# Mutations in a minibinder against the iron donor protein CyaY

The target is the iron donor protein CyaY from Myxococcia.

Target sequence: MEEKVYRQLVDQAFARIDAAFEDADPDLAESALSQGTLTVTFNNRLRLIISPQTPVRQIWVAFRDRAWHLDHQADTGSWVDDRGQGVELYRLVEQLAHEQAGLQIRV

Starting binder sequence: RRRRRRRELTEEEEVEEELQDLILKFMQRPDEPPTEEEFRELFRLFLRYARLNGLSASSALSMYNDHTDPYAPEREYRRAFEAEVLREFQ

Here is the predicted structure of the unmutated complex.
Amino acid sequence: MEEKVYRQLVDQAFARIDAAFEDADPDLAESALSQGTLTVTFNNRLRLIISPQTPVRQIWVAFRDRAWHLDHQADTGSWVDDRGQGVELYRLVEQLAHEQAGLQIRV
Amino acid sequence: RRRRRRRELTEEEEVEEELQDLILKFMQRPDEPPTEEEFRELFRLFLRYARLNGLSASSALSMYNDHTDPYAPEREYRRAFEAEVLREFQ
């Protein structure tokens, strides 16, 4: 995948996630983009950290003791973990927002 | 009746904040692998995290590996310090 295409896909993913938190109660969760990394901070102080990993054309996600390394799937437009466990970016964000802050957002 | 909760973080919460800060530092530099000192710091934090949560040193190594996996070539060169850190921690 060419770097420009990868950057466009990452920008789209990050904008989509950021938009999902725009209408959420900021006292429960808030997203912020800084230095190319998207961080969602929940009201319990925990942070969901989402970053591009350009050398490997992935998006990395870190939450507490867990980390995921996600590959783009062109046929579905999704980002899925490289270990075959079926973890998908947008569903993971929805799940963590619900578990940590009680939010029912759609990404 | 409650005030404003400006209360102190527990030790577990403090370790969580330190982990999050260090992980964020690495993830904001995707083209620059962590230094040996930074790898040591992260591993020590996961060992402390595991101890506070009643988890094994092998769980801490697994958490550390998961967070450093994309730097596996660089991590391979630094495996000797992992054994050293484990000895220091125990």

All structures and outcomes here are computed rather than measured, and may not reflect real binding.

## Design 1: L9I, M27L, F46Q, D66Y

The computed result for L9I, M27L, F46Q and D66Y is weaker binding than the starting binder, which is kept. In binder helix 1, M27 lies against target I49, I50, S51, W60 and A62; the shorter leucine packs only on S51 and W60. In helix 3, tyrosine cannot replace the salt bridge from binder D66 to target R83. Binder I9, in a loop, leaves target R45, and Q46 in helix 2 loses a marginal contact. Any of these losses may contribute.

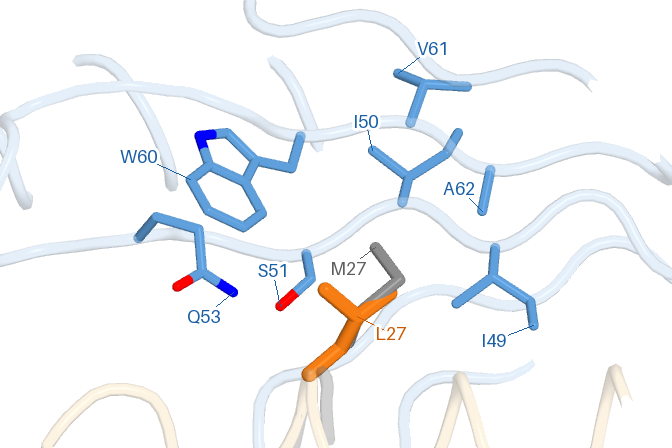
M27L near target I49, S51 and W60, with the old side chain gray, the new one orange and target residues blue. These views use one predicted model apiece and draw its polar contacts as dashes; the description keeps to bonds found in a majority of the models.

## Design 2: Q20W, I23V, Q28L, P70A

The Q20W, I23V, Q28L and P70A variant is predicted to be a much poorer binder, and is dropped. The model cannot place it reliably. In the starting binder, Q20 and Q28 of helix 1 hydrogen-bond to the backbone of target R47 and S34, I23 grazes target I49, and loop residue P70 rests on target W60 and H69. Losing both glutamine amides may matter, but no mutation is isolated.

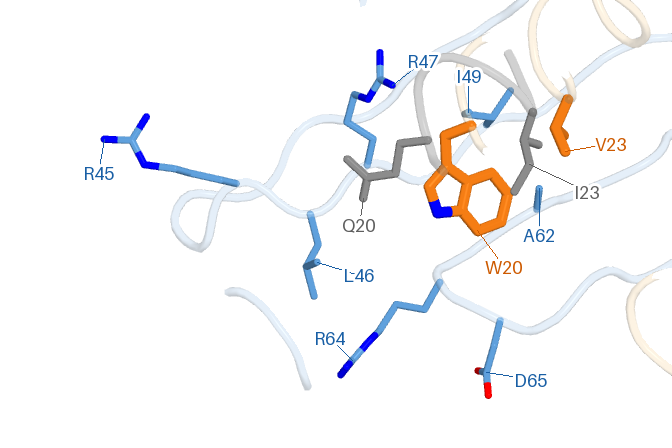
Q20W and I23V near target L46, R47 and I49.

## Design 3: I23V, L24P, M63Q, Y71G

Following I23V, L24P, M63Q and Y71G, the binder is expected to bind about as tightly as the starting design, which stays. Binder P24 keeps leucine's contact with target I49 but not T37, and V23 remains peripheral. Binder G71 gives up the loop's tyrosine contact with target W60, and Q28 disengages. In helix 3, Q63 adds a hydrogen bond to target D65, which may compensate. Proline usually disrupts helices, so its tolerance here is surprising.

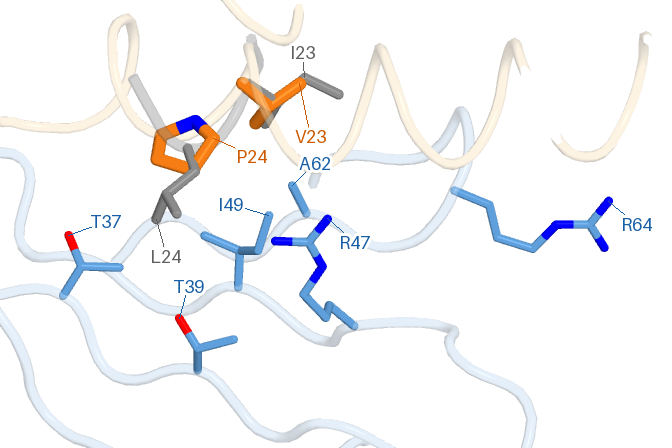
L24P and I23V near target T37 and I49.

## Design 4: E17A, Q28F, D66N, P70Y

The E17A, Q28F, D66N and P70Y form is predicted to grip far less tightly than the starting binder, and is discarded. The binder loses salt bridges from E17 in helix 1 to target R47 and from D66 to target R83. Binder F28 still lies on target Q35 and T37 but cannot hydrogen-bond to S34. Binder Y70 meets target V56 and W60, apparently without making up for the lost polar contacts.

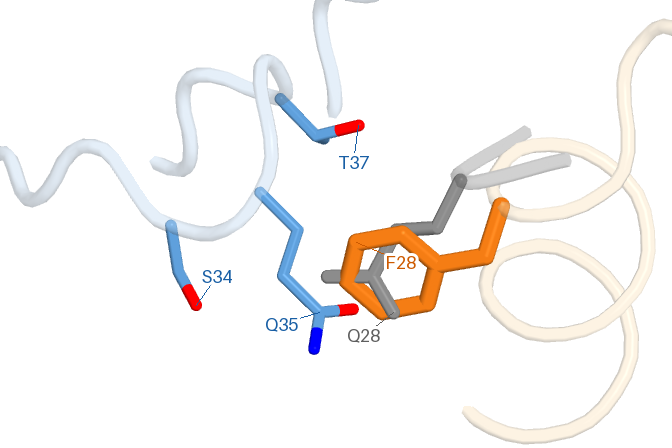
Q28F near target S34, Q35 and T37.

## Design 5: L9M, E16P, I23E, L24Q

For L9M, E16P, I23E and L24Q, the prediction is strongly unfavorable, so the starting binder remains. No dependable complex emerges. Binder M9 alters the loop contact with target R45, and P16 removes the acid that pairs with target R64 while possibly distorting helix 1. Binder E23 and Q24 put polar groups where hydrocarbon faced target I49, plausibly a poor match.

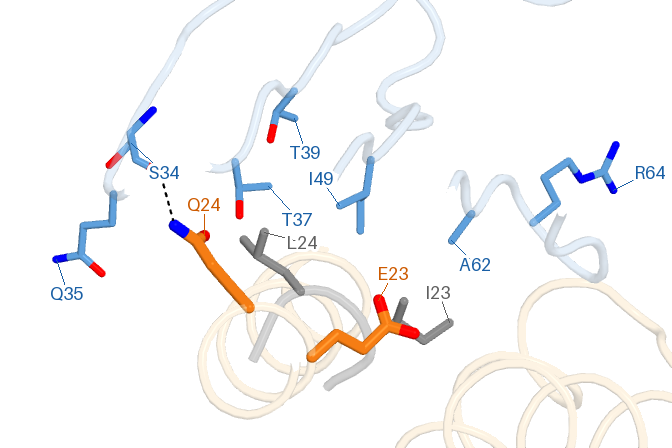
L24Q and I23E near target T37, I49 and R64.

## Design 6: L9E, D21A, I23L, Q28H

With L9E, D21A, I23L and Q28H, modelled binding drops below that of the starting binder, which is retained. In helix 1, binder A21 loses the aspartate's salt bridge to target R47, and E9 no longer holds target R45. Binder H28 preserves the hydrogen bond to target S34 but leaves Q35, while L23 stays marginal. The missing charge pair is one possible cause.

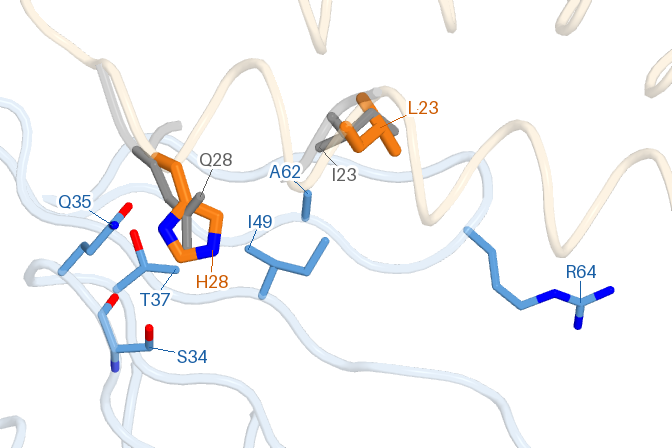
Q28H and I23L near target S34, T37 and I49.

## Design 7: M27L, D66E, P70G, R78E

The computed result for M27L, D66E, P70G and R78E is tighter binding, and all four are carried forward in the new best design so far. Binder E66, a carbon longer than aspartate, forms salt bridges with both target R66 and R83 and hydrogen-bonds to the backbone of A67. Binder L27 rests on target I49, S51 and W60, and its backbone now bonds to Q53 as well as S51. In the binder's loops, G70 largely releases target W60 and H69, and E78 makes no lasting contact. M27L also appears in design 1, so it does not ensure a gain; the longer acid may help.

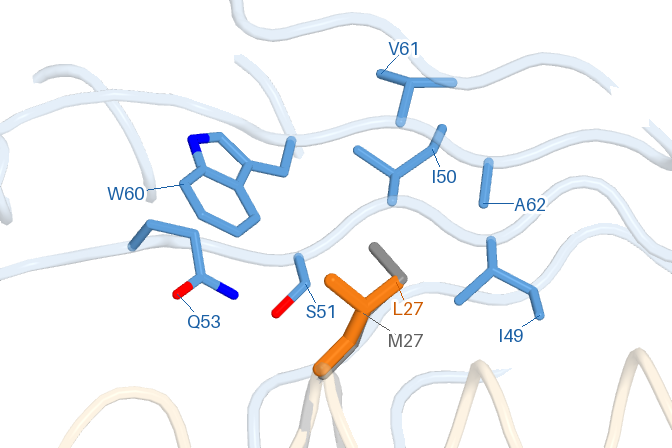
M27L near target I49, S51, Q53 and W60.

## Design 8: R1K, E16Y, L27V, F46D

The R1K, E16Y, L27V and F46D variant is a severely impaired binder in the model, and design 7 stands. Its position on the target is unresolved. Binder Y16 removes the acid facing target R64, and the shorter V27 may not reach target W60. Binder D46 places a charge near the like-charged target D65. Position 1, at the binder's terminus, had no stable contact to lose.

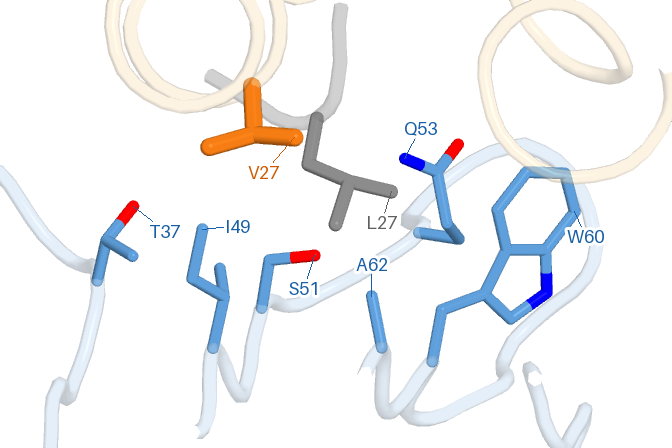
L27V near target I49, S51 and W60.

## Design 9: R1W, L27F, E66Y, H67D

Following R1W, L27F, E66Y and H67D, the binder is expected to bind far less tightly than design 7, and is set aside. Binder F27 extends to target V61 and A62 but loses the backbone bond to Q53. Binder Y66 trades its salt bridges for contacts with target W68 and Q85. Next to it in helix 3, D67 loses histidine's hydrogen bonds to the backbone of target R64 and R66, bonding to A67 instead. Binder W1 stays clear. The added aromatic contacts seem not to repay these losses.

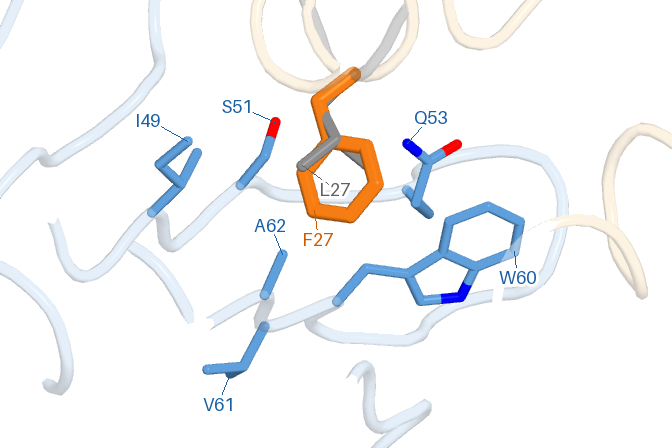
L27F near target W60, V61 and A62.

## Design 10: L27M, Y49F, H67F, D69E

The L27M, Y49F, H67F and D69E form is predicted to grip less tightly than design 7, which is kept. Binder F67 has no polar ring atoms and retains only packing against target A67. Binder M27 regains target A62 but loses the bond to Q53. Binder F49 in helix 2 still contacts target D65 and adds R64, and E69 in helix 3 keeps the salt bridge to target R83. Histidine's lost hydrogen bonds are a plausible cost.

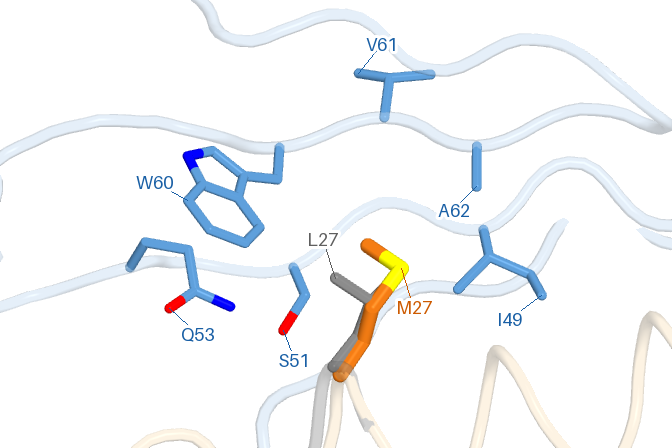
L27M near target S51, W60 and A62.

## Design 11: R1Q, Q20E, L27V, M63F

The predicted effect of R1Q, Q20E, L27V and M63F is highly unfavorable relative to design 7, and none is adopted. The binder docks differently. Its residue 20 moves from target L46 and R47 to A67 and H69, and residue 63 from target D65 to Q53 and P55. Binder V27 leaves target S51 and W60 to lie on I49, A62 and F63, while Q1 grazes target R83. These contacts reflect the whole rearrangement and do not identify its cause.

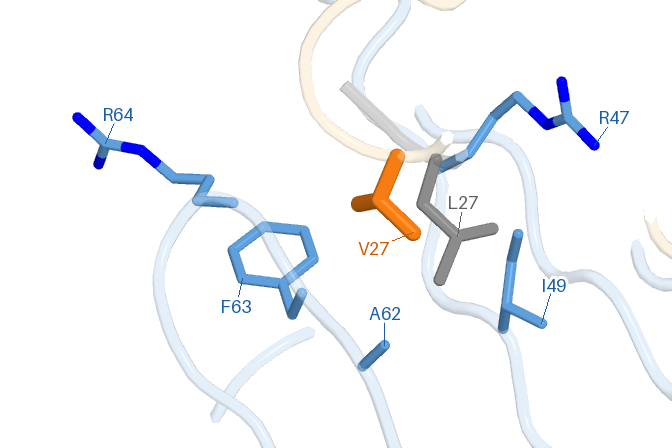
L27V near target I49, A62 and F63, with the old binder laid onto the new pose.

## Design 12: R4L, Q28Y, E66Q, H67Y

With R4L, Q28Y, E66Q and H67Y, modelled binding falls sharply, leaving design 7 in place. Binder Q66 keeps glutamate's packing and its bond to target A67, but a neutral amide forms no salt bridges. Binder Y67 preserves histidine's hydrogen bonds and adds target A62. Binder L4, in the opening loop, and Y28 lose hydrogen bonds to the backbone of target F42 and S34, respectively. The combined polar losses may explain the decline.

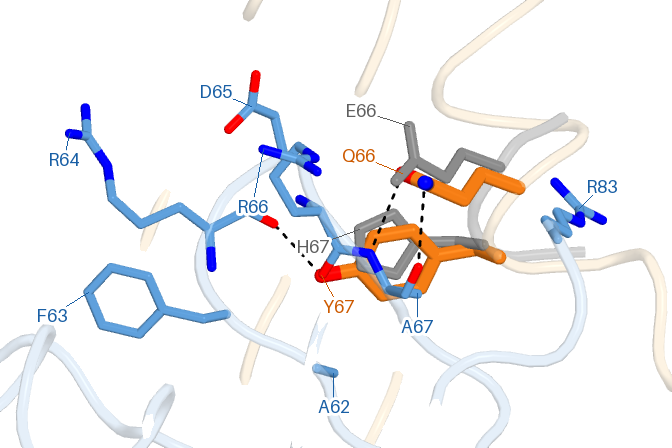
H67Y and E66Q near target R64, R66, A67 and R83.

## Design 13: R1F, Q20F, Y49L, E66D

Computed binding for R1F, Q20F, Y49L and E66D is essentially unaltered, and design 7 stays. Binder D66 pairs with target R83 but no longer R66. Binder F20 exchanges a hydrogen bond for packing across target T39, R47 and I49. Binder L49 only brushes target D65, and F1 remains free. Elsewhere, binder D21 releases target R47 while E12 pairs with target R64, so gains and losses may cancel.

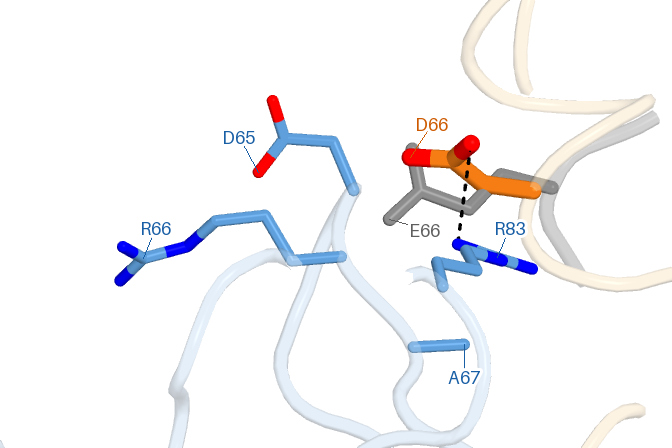
E66D near target R66 and R83.

## Design 14: R1Q, E16V, D21T, D31S

The R1Q, E16V, D21T and D31S variant is predicted to be equivalent to design 7, and does not replace it. Binder V16 loses the salt bridge to target R64, but E12, a helical turn away, takes it over. Binder T21 holds target R47 through a hydrogen bond instead of a charge pair. Loop residues Q1 and S31 of the binder have no persistent contacts. Both target arginines keep a partner, which may explain the tolerance.

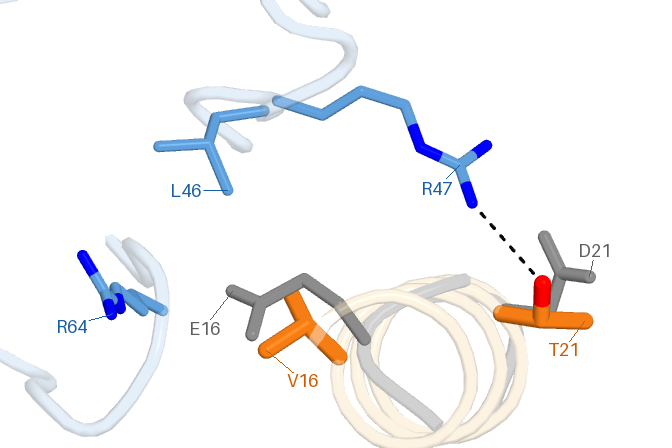
E16V and D21T near target L46, R47 and R64.

## Design 15: E17D, E36K, E66A, A83E

Following E17D, E36K, E66A and A83E, the binder is expected to match design 7, which remains the best design so far. The shorter binder D17 reaches target R45 but no longer R47. Binder K36 in helix 2 and E83 in helix 4 do not engage the target. Binder A66 loses both salt bridges, while H67 gains target A62. The contacts do not explain the unchanged outcome, but an acid at binder position 66 is evidently not essential in the model.

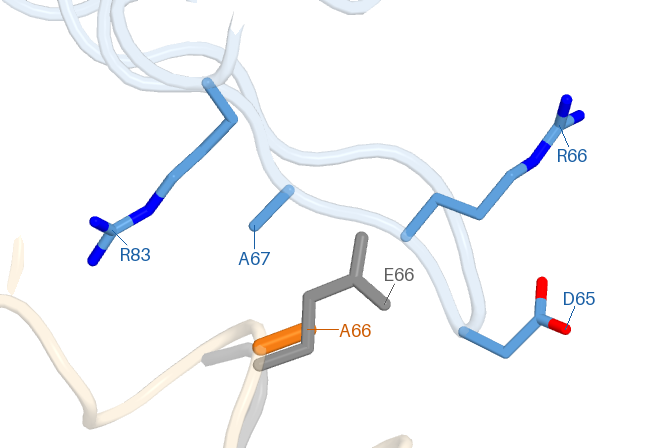
E66A near target R66, A67 and R83.

## Design 16: F26I, S59E, P73E, V85D

The F26I, S59E, P73E and V85D form is predicted to grip more tightly than design 7, and becomes the best design so far. These binder positions lie in helix 1, helix 3, a loop and helix 4, and none holds the target before or after. Binder I23 takes over from L27 in packing on target I49, and L9 leaves target R45. The added acids might complement this arginine-rich site from a distance, or the fold may adjust; direct contacts give no clear answer.

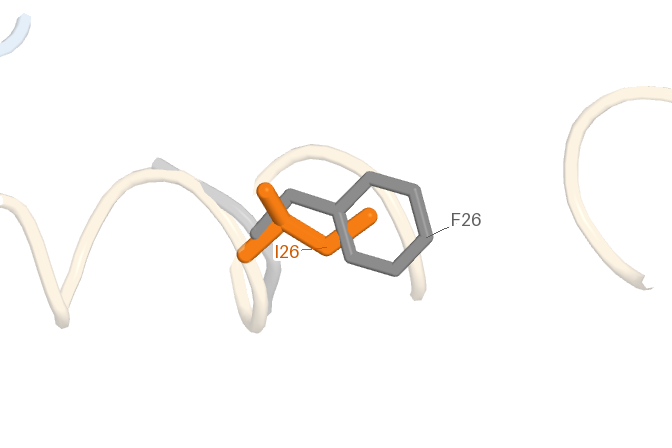
F26I, with no target residue close enough to be drawn.

## Design 17: I23A, L24F, Y49D, E66A

For I23A, L24F, Y49D and E66A, the prediction is markedly unfavorable against design 16, which is retained. Binder A23 hardly reaches target I49, although F24 keeps leucine's contacts with target T37 and I49. Binder D49 loses contact with target D65, possibly through charge repulsion, and A66 keeps only a backbone bond to target R83. Since design 15 tolerates E66A, the other mutations or their combination are likelier causes.

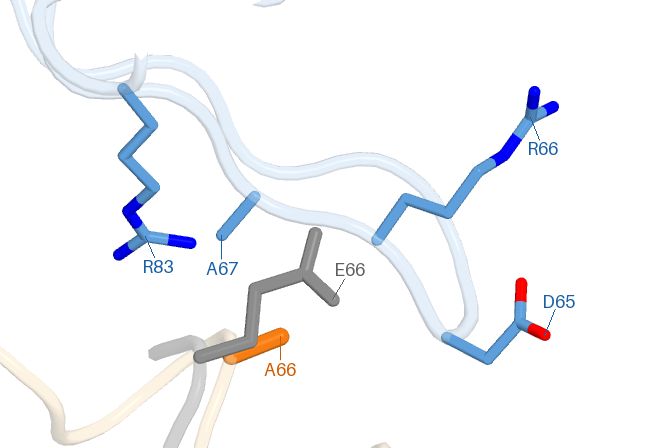
E66A near target D65, R66, A67 and R83.

## Design 18: E13I, D21A, L24T, E66G

With E13I, D21A, L24T and E66G, modelled binding drops far below design 16, and the variant is discarded. No trustworthy placement is found. Binder A21 and G66 remove the acids that paired with target R47 and R66, and glycine may loosen helix 3. Binder T24 offers target I49 less hydrocarbon, while position 13 in helix 1 had no regular partner. Their separate effects are unknown.

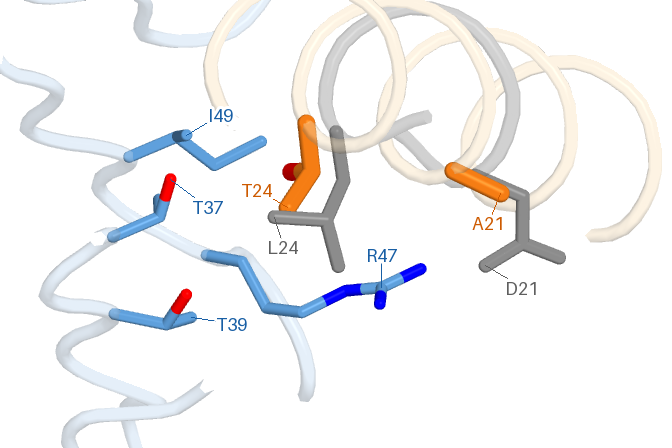
L24T and D21A near target T37, R47 and I49, with the variant laid onto the earlier design's pose.

## The final design

Design 16 is the best overall, with a confidently modelled interface and tighter predicted binding than the start. It carries F26I, M27L, S59E, D66E, P70G, P73E, R78E and V85D.

Final sequence: RRRRRRRELTEEEEVEEELQDLILKILQRPDEPPTEEEFRELFRLFLRYARLNGLSASEALSMYNEHTDGYAEEREYERAFEAEDLREFQ

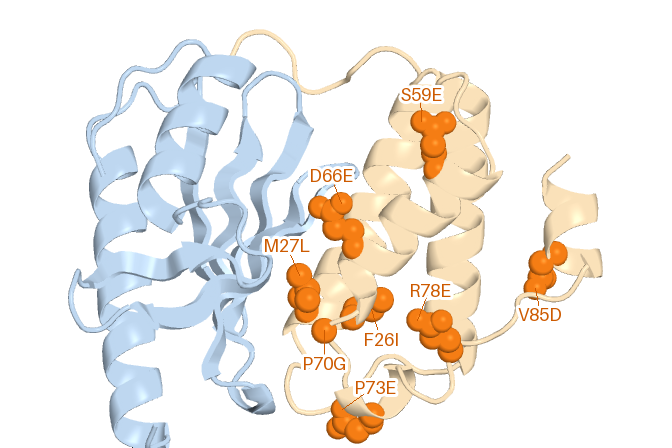
The final complex, with the target pale blue, the binder pale orange and side chains that differ from the start as orange spheres.

## What this target wants from a binder

Because every design combines mutations, preferences at single positions are inferences. The predictions favor aliphatic side chains at binder positions 23, 24 and 27, covering target T37, I49, S51 and W60. They also favor acids around the target's arginines: binder E16 for R64, E17 and D21 for R45 and R47, E66 for R66, and D69 for R83. Some of these pairs can be lost at little predicted cost, often when another contact forms.

Hydrogen bonds to the target backbone come from binder Q20, Q28 and H67. Every design replacing Q28 or H67 fares worse, whereas phenylalanine is tolerated at position 20. Uncharged binder residues at 46, 49 and 63 lie against target D65.

The predictions argue against acids at binder positions 46 and 49, valine at 27, alanine at 21, tyrosine at 66, and removing several polar contacts together. Positions outside the interface also merit attention, since one predicted gain comes entirely from mutations there.